# Varying a two-helix minibinder against an ArsR family regulator

A binder for this site on an ArsR family transcriptional regulator from Mycobacteriales faced a mixed chemical problem. It had to cover exposed nonpolar side chains, including a tryptophan, while accommodating nearby arginines, an aspartate and backbone groups that would otherwise bond with water. All structures and changes in binding described here came from computation, not experiment.

Target sequence: MTQERVDTCDLLCLDLPHAEQIRATLPPLRQVEPAAAAARALSDPTRLTIATALYSGGELCVCDMAWVVVQAQNLVSHHLRQLKIADLVSSRRHGRLVMYALTDRGHGLVRAVLGDELASATTGPENSNDIADVSRG

Starting binder sequence: SATEELIARLRLMLKLYDEGLPGIPEVIRQDLGDPTDEDVQAALDFRLEYKAKMERRLRELEANQ

Predicted starting complex, target first:
Amino acid sequence: MTQERVDTCDLLCLDLPHAEQIRATLPPLRQVEPAAAAARALSDPTRLTIATALYSGGELCVCDMAWVVVQAQNLVSHHLRQLKIADLVSSRRHGRLVMYALTDRGHGLVRAVLGDELASATTGPENSNDIADVSRG
Amino acid sequence: SATEELIARLRLMLKLYDEGLPGIPEVIRQDLGDPTDEDVQAALDFRLEYKAKMERRLRELEANQ
């Protein structure tokens, strides 16, 4: 090969020893599928907004979540079920309420999707008592 | 103003609440995982109390405008 061919694309750039090293390290598809499903769970902007509200607010019930994200309760419940199926959210009963929070996986994935700059902005000082206090008022 | 924004938010949330209210008992049963009828009723009562609080707060804010 001459130096004049440096600018031309070689469409068959197979470095077989390197490619085989990479292939040997790949997990089986079955191990990748749950991770891909978790990523898909955050691809809906409304579902990502709900997850972001939990990232910022910690643990919330559906009624407070609906207030925060400005959505109907049944839509919020639907999205929380999808996040729970993906193991990004967990729930617990607290009296008459079901409380939702991000799992450790959910927290890490939401932070990764938002990026460092946006994720830092969403963890600022909590000052949502006036909005959340409608139920207490 | 902050008051006008809260009034607008309450009006919107009450509209969304009413639009989502049908089917809430089924959602509660799914969330609680085979609850008693009393558990379902208590959870429904809480949601109706939440709505009533929003309605009361809206009336108070409108009266002060």

In the starting model, the binder's first helix laid L6, R9, L10 and M13 against target W67, then ran past the target helix bearing Q73, S77 and R81. The second helix faced target C63, D64, R93 and R96. Each round was compared with the working design, the best variant up to that point.

## Round 1: A43→N

The predicted effect of A43→N, in the second helix, was strongly positive. Alanine had only grazed target R96, whereas asparagine hydrogen-bonded to that loop residue's backbone. A short, neutral amide can satisfy an exposed peptide group with little loss of flexibility, which probably explained the gain. Binder D31 also acquired a hydrogen bond to target S77, and the variant became the working design.

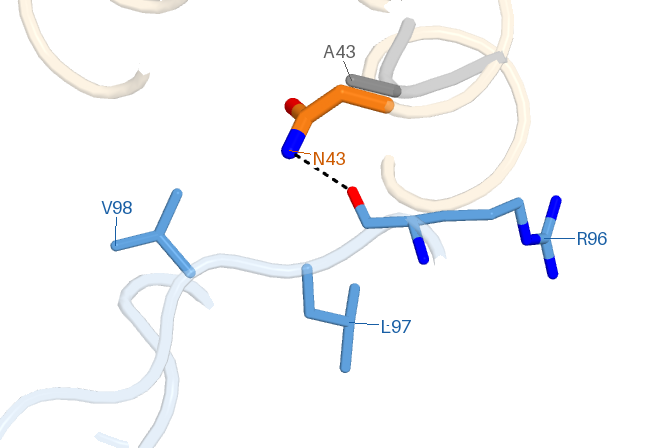
A43→N beside target R96, L97 and V98, with the old side chain gray, the new one orange and target residues blue. Here and below, any dashes link polar atoms that lie close in one sampled model; some don't hold up in repeat predictions, and the text doesn't count them.

## Round 2: L16→I

L16→I, in the first helix, was computed to be neutral. Leucine lay against target loop residues Q71 and A72. Its branched isomer kept only A72, while binder I24 picked up target Q73. These shifts may have offset each other, and leucine stayed.

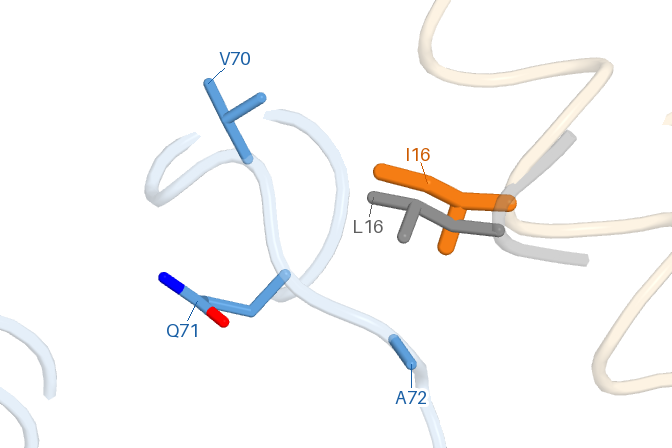
L16→I near target V70, Q71 and A72.

## Round 3: A42→D

A42→D was expected to hurt and was set aside. The alanine methyl group on the second helix had rested against target R96, but aspartate made little contact there. An acid near an arginine does not guarantee a salt bridge, and this one apparently gave up packing without forming one.

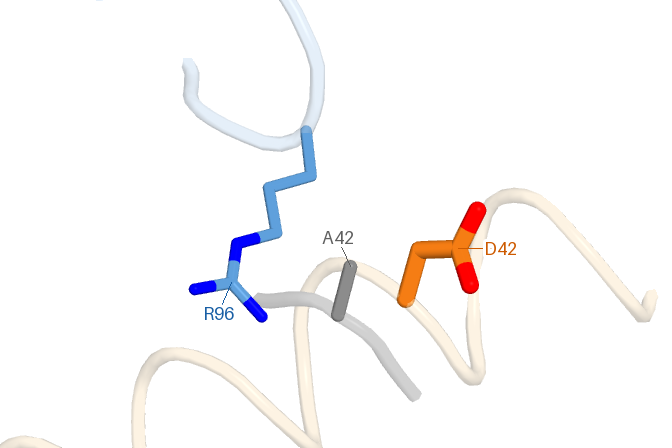
A42→D next to target R96.

## Round 4: N43→E

The substitution N43→E was computed to be highly unfavorable. Glutamate lost the hydrogen bond to the target R96 backbone and merely brushed R96 and V98, while binder F46 also slipped off R96. Glutamate is longer than asparagine and its charged side chain cannot donate a hydrogen bond, either of which could account for the result. N43 remained.

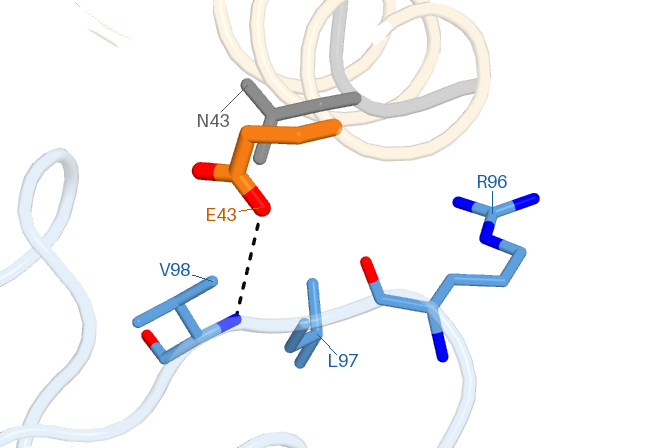
N43→E with target R96, L97 and V98.

## Round 5: L32→M

L32→M, in the first helix, was expected to help and joined the working design. Methionine preserved leucine's packing against target strand residues R93 and V98, and its backbone gained a hydrogen bond to R93. The flexible, unbranched side chain may have let the helix settle more comfortably against the strands. Farther away, binder F46 gained contact with target G137.

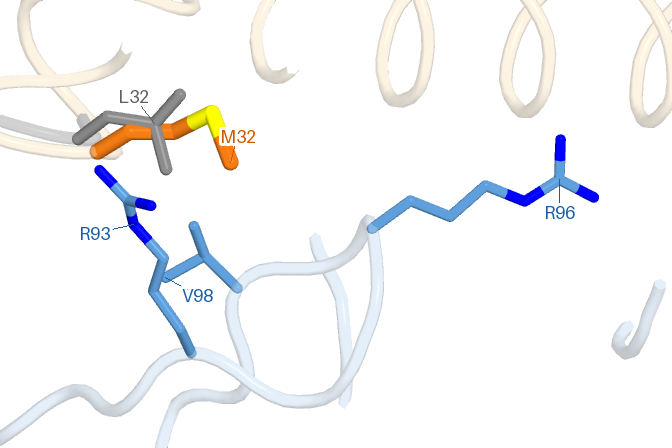
L32→M among target R93, R96 and V98.

## Round 6: D39→E/Y50→A

Together, D39→E/Y50→A had a negative predicted effect, and neither second-helix substitution was kept. Glutamate maintained the salt bridge to target R93. Alanine, however, lost tyrosine's packing against target C63, D64, V134 and S135, along with its hydrogen bond to D64. The missing tyrosine was the likelier cause, although the pair alone could not establish that.

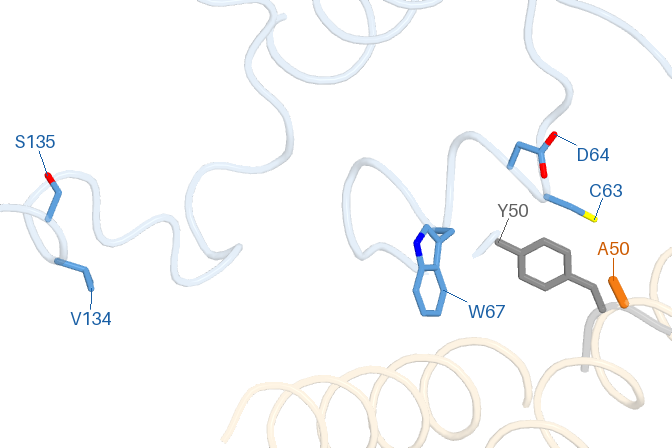
Y50→A with target C63, D64, W67, V134 and S135.

## Round 7: R9→W/F46→N

R9→W/F46→N was expected to hurt badly and was dropped. In the working design, R9 on the first helix touched target W67 and V70 and hydrogen-bonded to the W67 backbone. F46 on the second covered target C63, R96, L97 and G137. The variant could not be placed reliably on the target, so its contacts were unknown. Losing the phenyl ring, replacing arginine with a bulky indole, or both could have been responsible.

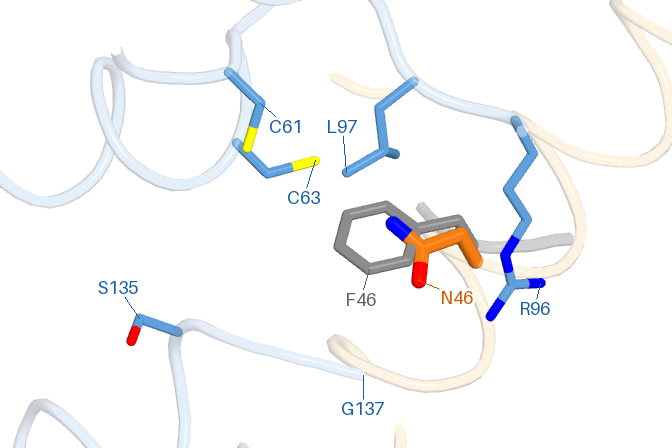
F46→N, overlaid on the earlier design's pose, near target C63, R96, L97 and G137.

## Round 8: M13→I/D39→R

For M13→I/D39→R, the predicted effect was strongly negative, leaving the working design unchanged. M13 had nestled against target A66, W67 and V70, and D39 had paired with target R93. No trustworthy binding arrangement emerged for the variant. Arginine plausibly turned attraction into repulsion, and isoleucine may have fitted the nonpolar patch poorly, but their effects could not be separated.

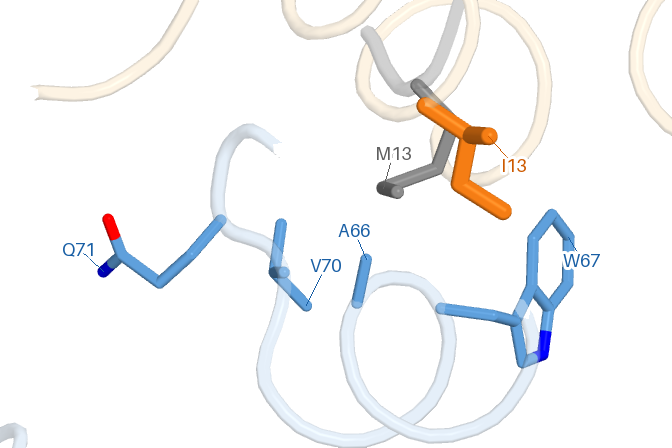
M13→I, superimposed on the earlier design's pose, beside target A66, W67, V70 and Q71.

## Round 9: G20→D/Y50→F

G20→D/Y50→F made no appreciable predicted difference and was not adopted. Glycine on the first helix had scarcely reached the target, whereas aspartate hydrogen-bonded to the backbone of target Q73 and N74 and to the N74 side chain. Phenylalanine, lacking tyrosine's hydroxyl, lost the bond to target D64 and retained only its packing against C63. A gain at one site may have cancelled a loss at the other.

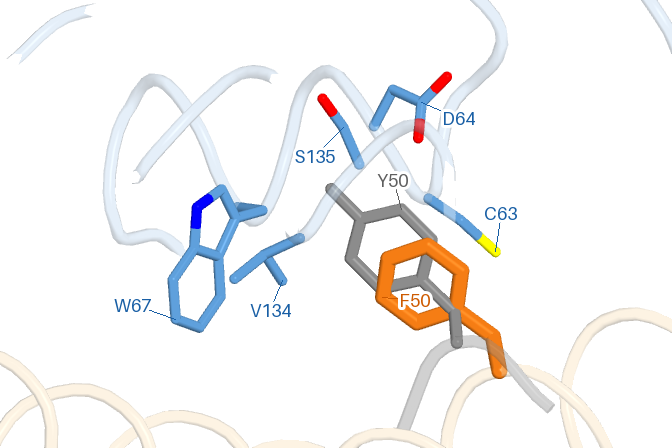
Y50→F near target C63, D64, W67, V134 and S135.

## Round 10: Y50→A

On its own, Y50→A was computed to be unfavorable, so tyrosine stayed. Alanine made no lasting contact with the target surface around C63 and D64, and the backbone bond from binder M32 to target R93 also disappeared. Removing the tyrosine was thus enough to explain the direction of round 6, though the effect of D39→E alone remained unknown.

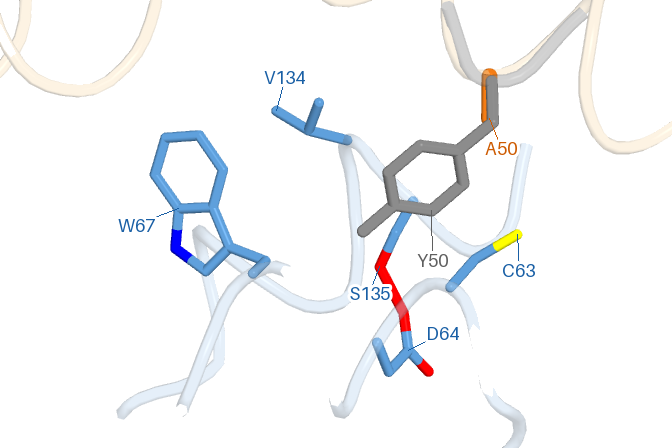
Y50→A alongside target C63, D64, W67, V134 and S135.

## Round 11: Y50→L

The predicted effect of Y50→L was negative, and it was not carried forward. Leucine reached target C63 and V134 but lost S135 and all contact with D64. Nonpolar bulk seemed insufficient here, perhaps because tyrosine both covered the surface and held a hydroxyl within reach of the target's carboxylate.

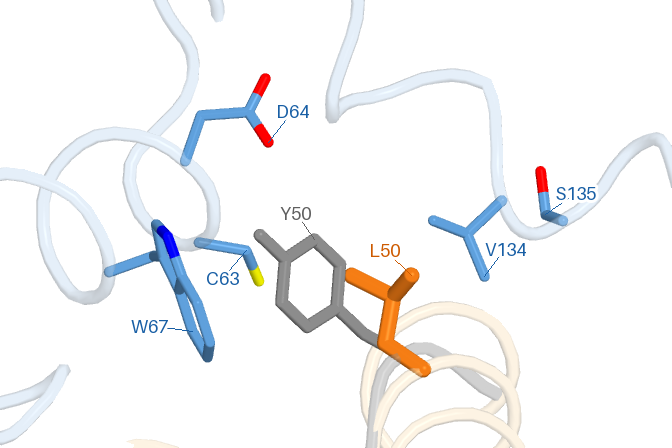
Y50→L facing target C63, D64, W67, V134 and S135.

## Round 12: K53→G

K53→G, in the second helix, was expected neither to help nor to hurt. Lysine had hydrogen-bonded to the backbone of target R136, while glycine had no stable partner. That bond lay near the end of the target chain, where mobility may have limited its value. The working design kept lysine.

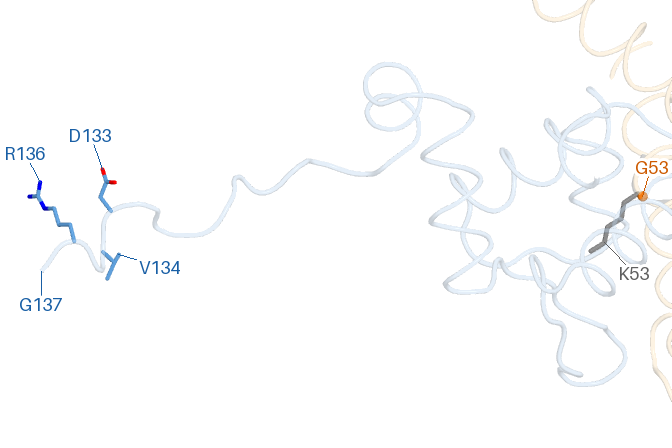
K53→G near target D133, V134, R136 and G137.

## Round 13: R47→L

R47→L was computed to be unfavorable and was discarded. Leucine at this second-helix position still touched target C63 but could not reproduce arginine's hydrogen bond to target Q73. Binder Y50 also lost its packing against target D64. The position appeared to use both parts of arginine, the hydrocarbon stem for packing and the polar tip for bonding.

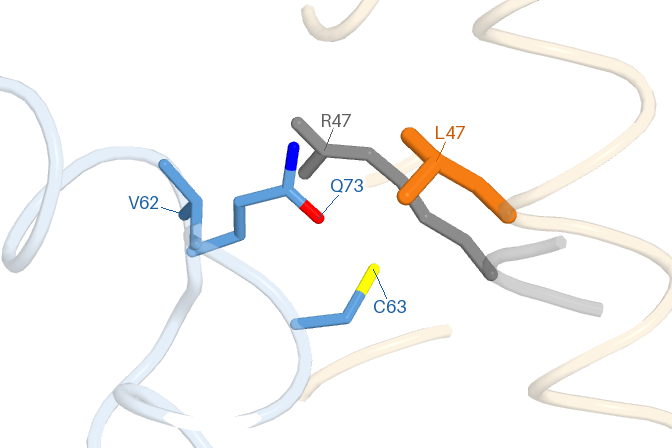
R47→L with target V62, C63 and Q73.

## Round 14: D39→Y

A large negative effect was predicted for D39→Y, so aspartate remained. Tyrosine lay against target R93 and hydrogen-bonded to the target L97 backbone, but the salt bridge was gone. So were the bonds from binder D31 to target S77 and from binder M32 to target R93. The new contacts apparently could not repay the lost charge pair, and the larger ring may have disturbed its neighbors.

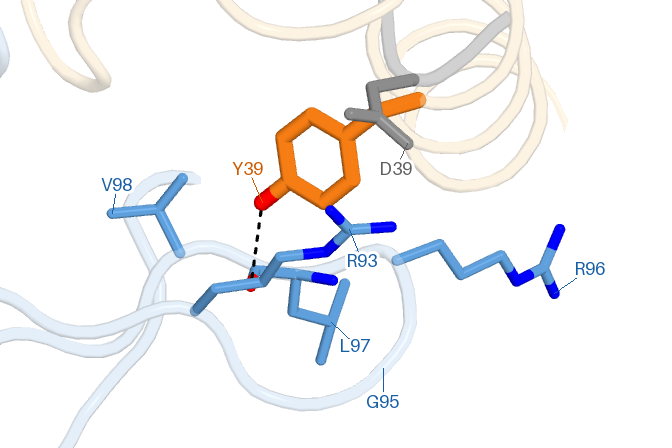
D39→Y beside target R93, G95, R96, L97 and V98.

## Round 15: Y17→F/G20→D

Y17→F/G20→D was computed to be favorable, and both first-helix substitutions entered the working design. Phenylalanine rested against target Q73 as tyrosine had. Aspartate replaced glycine's glancing contact with hydrogen bonds to the backbone of target Q73 and N74, and its own backbone also bonded to N74.

Those target residues began a helix, where free backbone NH groups commonly suit a carboxylate. This made D20 a plausible source of the gain, consistent with a cancellation in round 9. It was never tested alone, however, so the credit belonged to the pair.

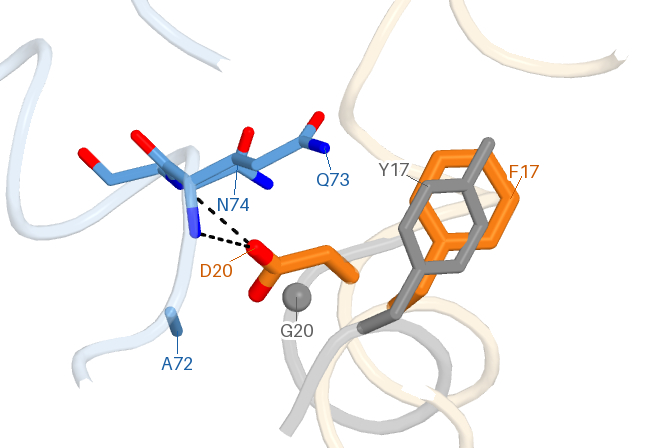
Y17→F/G20→D next to target A72, Q73 and N74.

## Round 16: E49→K

The predicted effect of E49→K, in the second helix, was negligible. Glutamate had formed a salt bridge with target R96, and lysine put a positive charge near the same arginine. The contacts did not explain why this reversal was tolerated. E49 was retained.

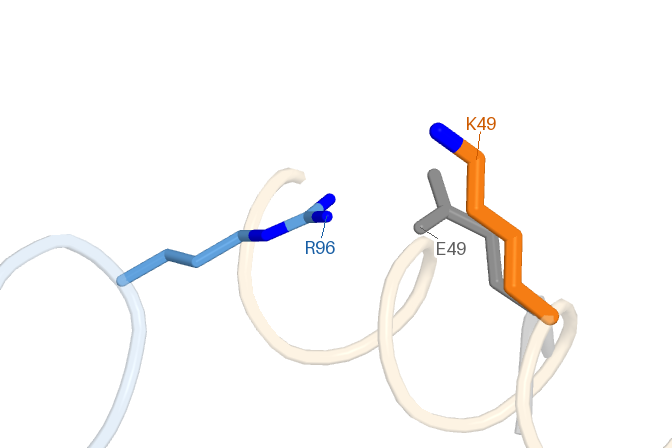
E49→K beside target R96.

## Round 17: Q30→F

Q30→F left predicted binding essentially unchanged. Glutamine on the first helix both touched and hydrogen-bonded to target R81, whereas phenylalanine only packed against it. An aromatic face against arginine may have compensated for the lost bond, but with no advantage to the change, Q30 stayed.

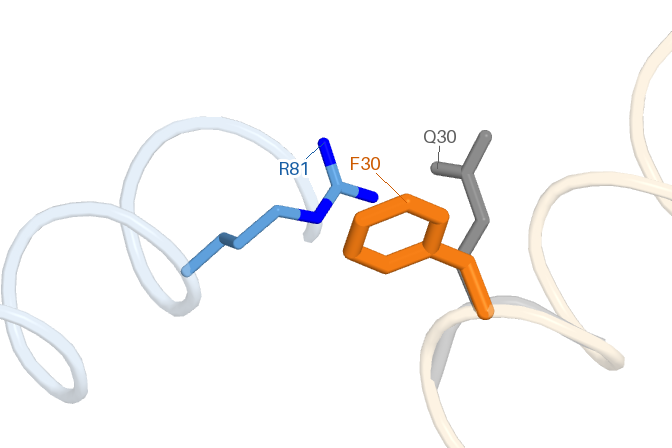
Q30→F with target R81.

## The resulting design: Y17→F/G20→D/L32→M/A43→N

The best design overall came from round 15, and its predicted binding was far more favorable than that of the start.

Final binder sequence: SATEELIARLRLMLKLFDEDLPGIPEVIRQDMGDPTDEDVQANLDFRLEYKAKMERRLRELEANQ

Its confidently modelled interface included the backbone-directed bonds from D20 and N43, plus a salt bridge between binder D31 and target R81. M32 still lay against target R93 and V98, although its backbone bond to R93 was no longer present.

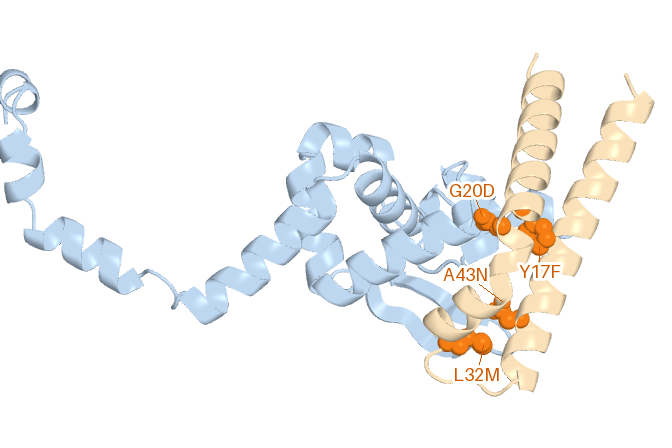
The final complex, with the target pale blue, the binder pale orange and side chains that differ from the start shown as orange spheres.

## What this target wanted from a binder

The predictions favored a short, neutral amide at binder position 43 for the target R96 backbone, and an acid at 39 for target R93. They also favored arginine at 47, reaching target Q73, and tyrosine at 50, covering target C63 and bonding to D64. Small, nonpolar alanine suited position 42, and flexible methionine suited 32. Phenylalanine at 17 and aspartate at 20 were favored together beside target Q73 and N74.

The models placed binder L6, R9, L10, M13 and M54 around target W67, and F46 against target C63, R96 and L97, though none of these binder residues was varied alone. Positions 16, 30, 49 and 53 tolerated the substitutions tried, so a modelled hydrogen bond or salt bridge did not always mark an important residue.

The predictions argued against aspartate at 42, glutamate at 43, tyrosine at 39, leucine at 47, and alanine or leucine at 50, as well as the pairs R9→W/F46→N and M13→I/D39→R. Overall, they favored preserving the nonpolar cover while fitting short polar side chains to the target's exposed backbone.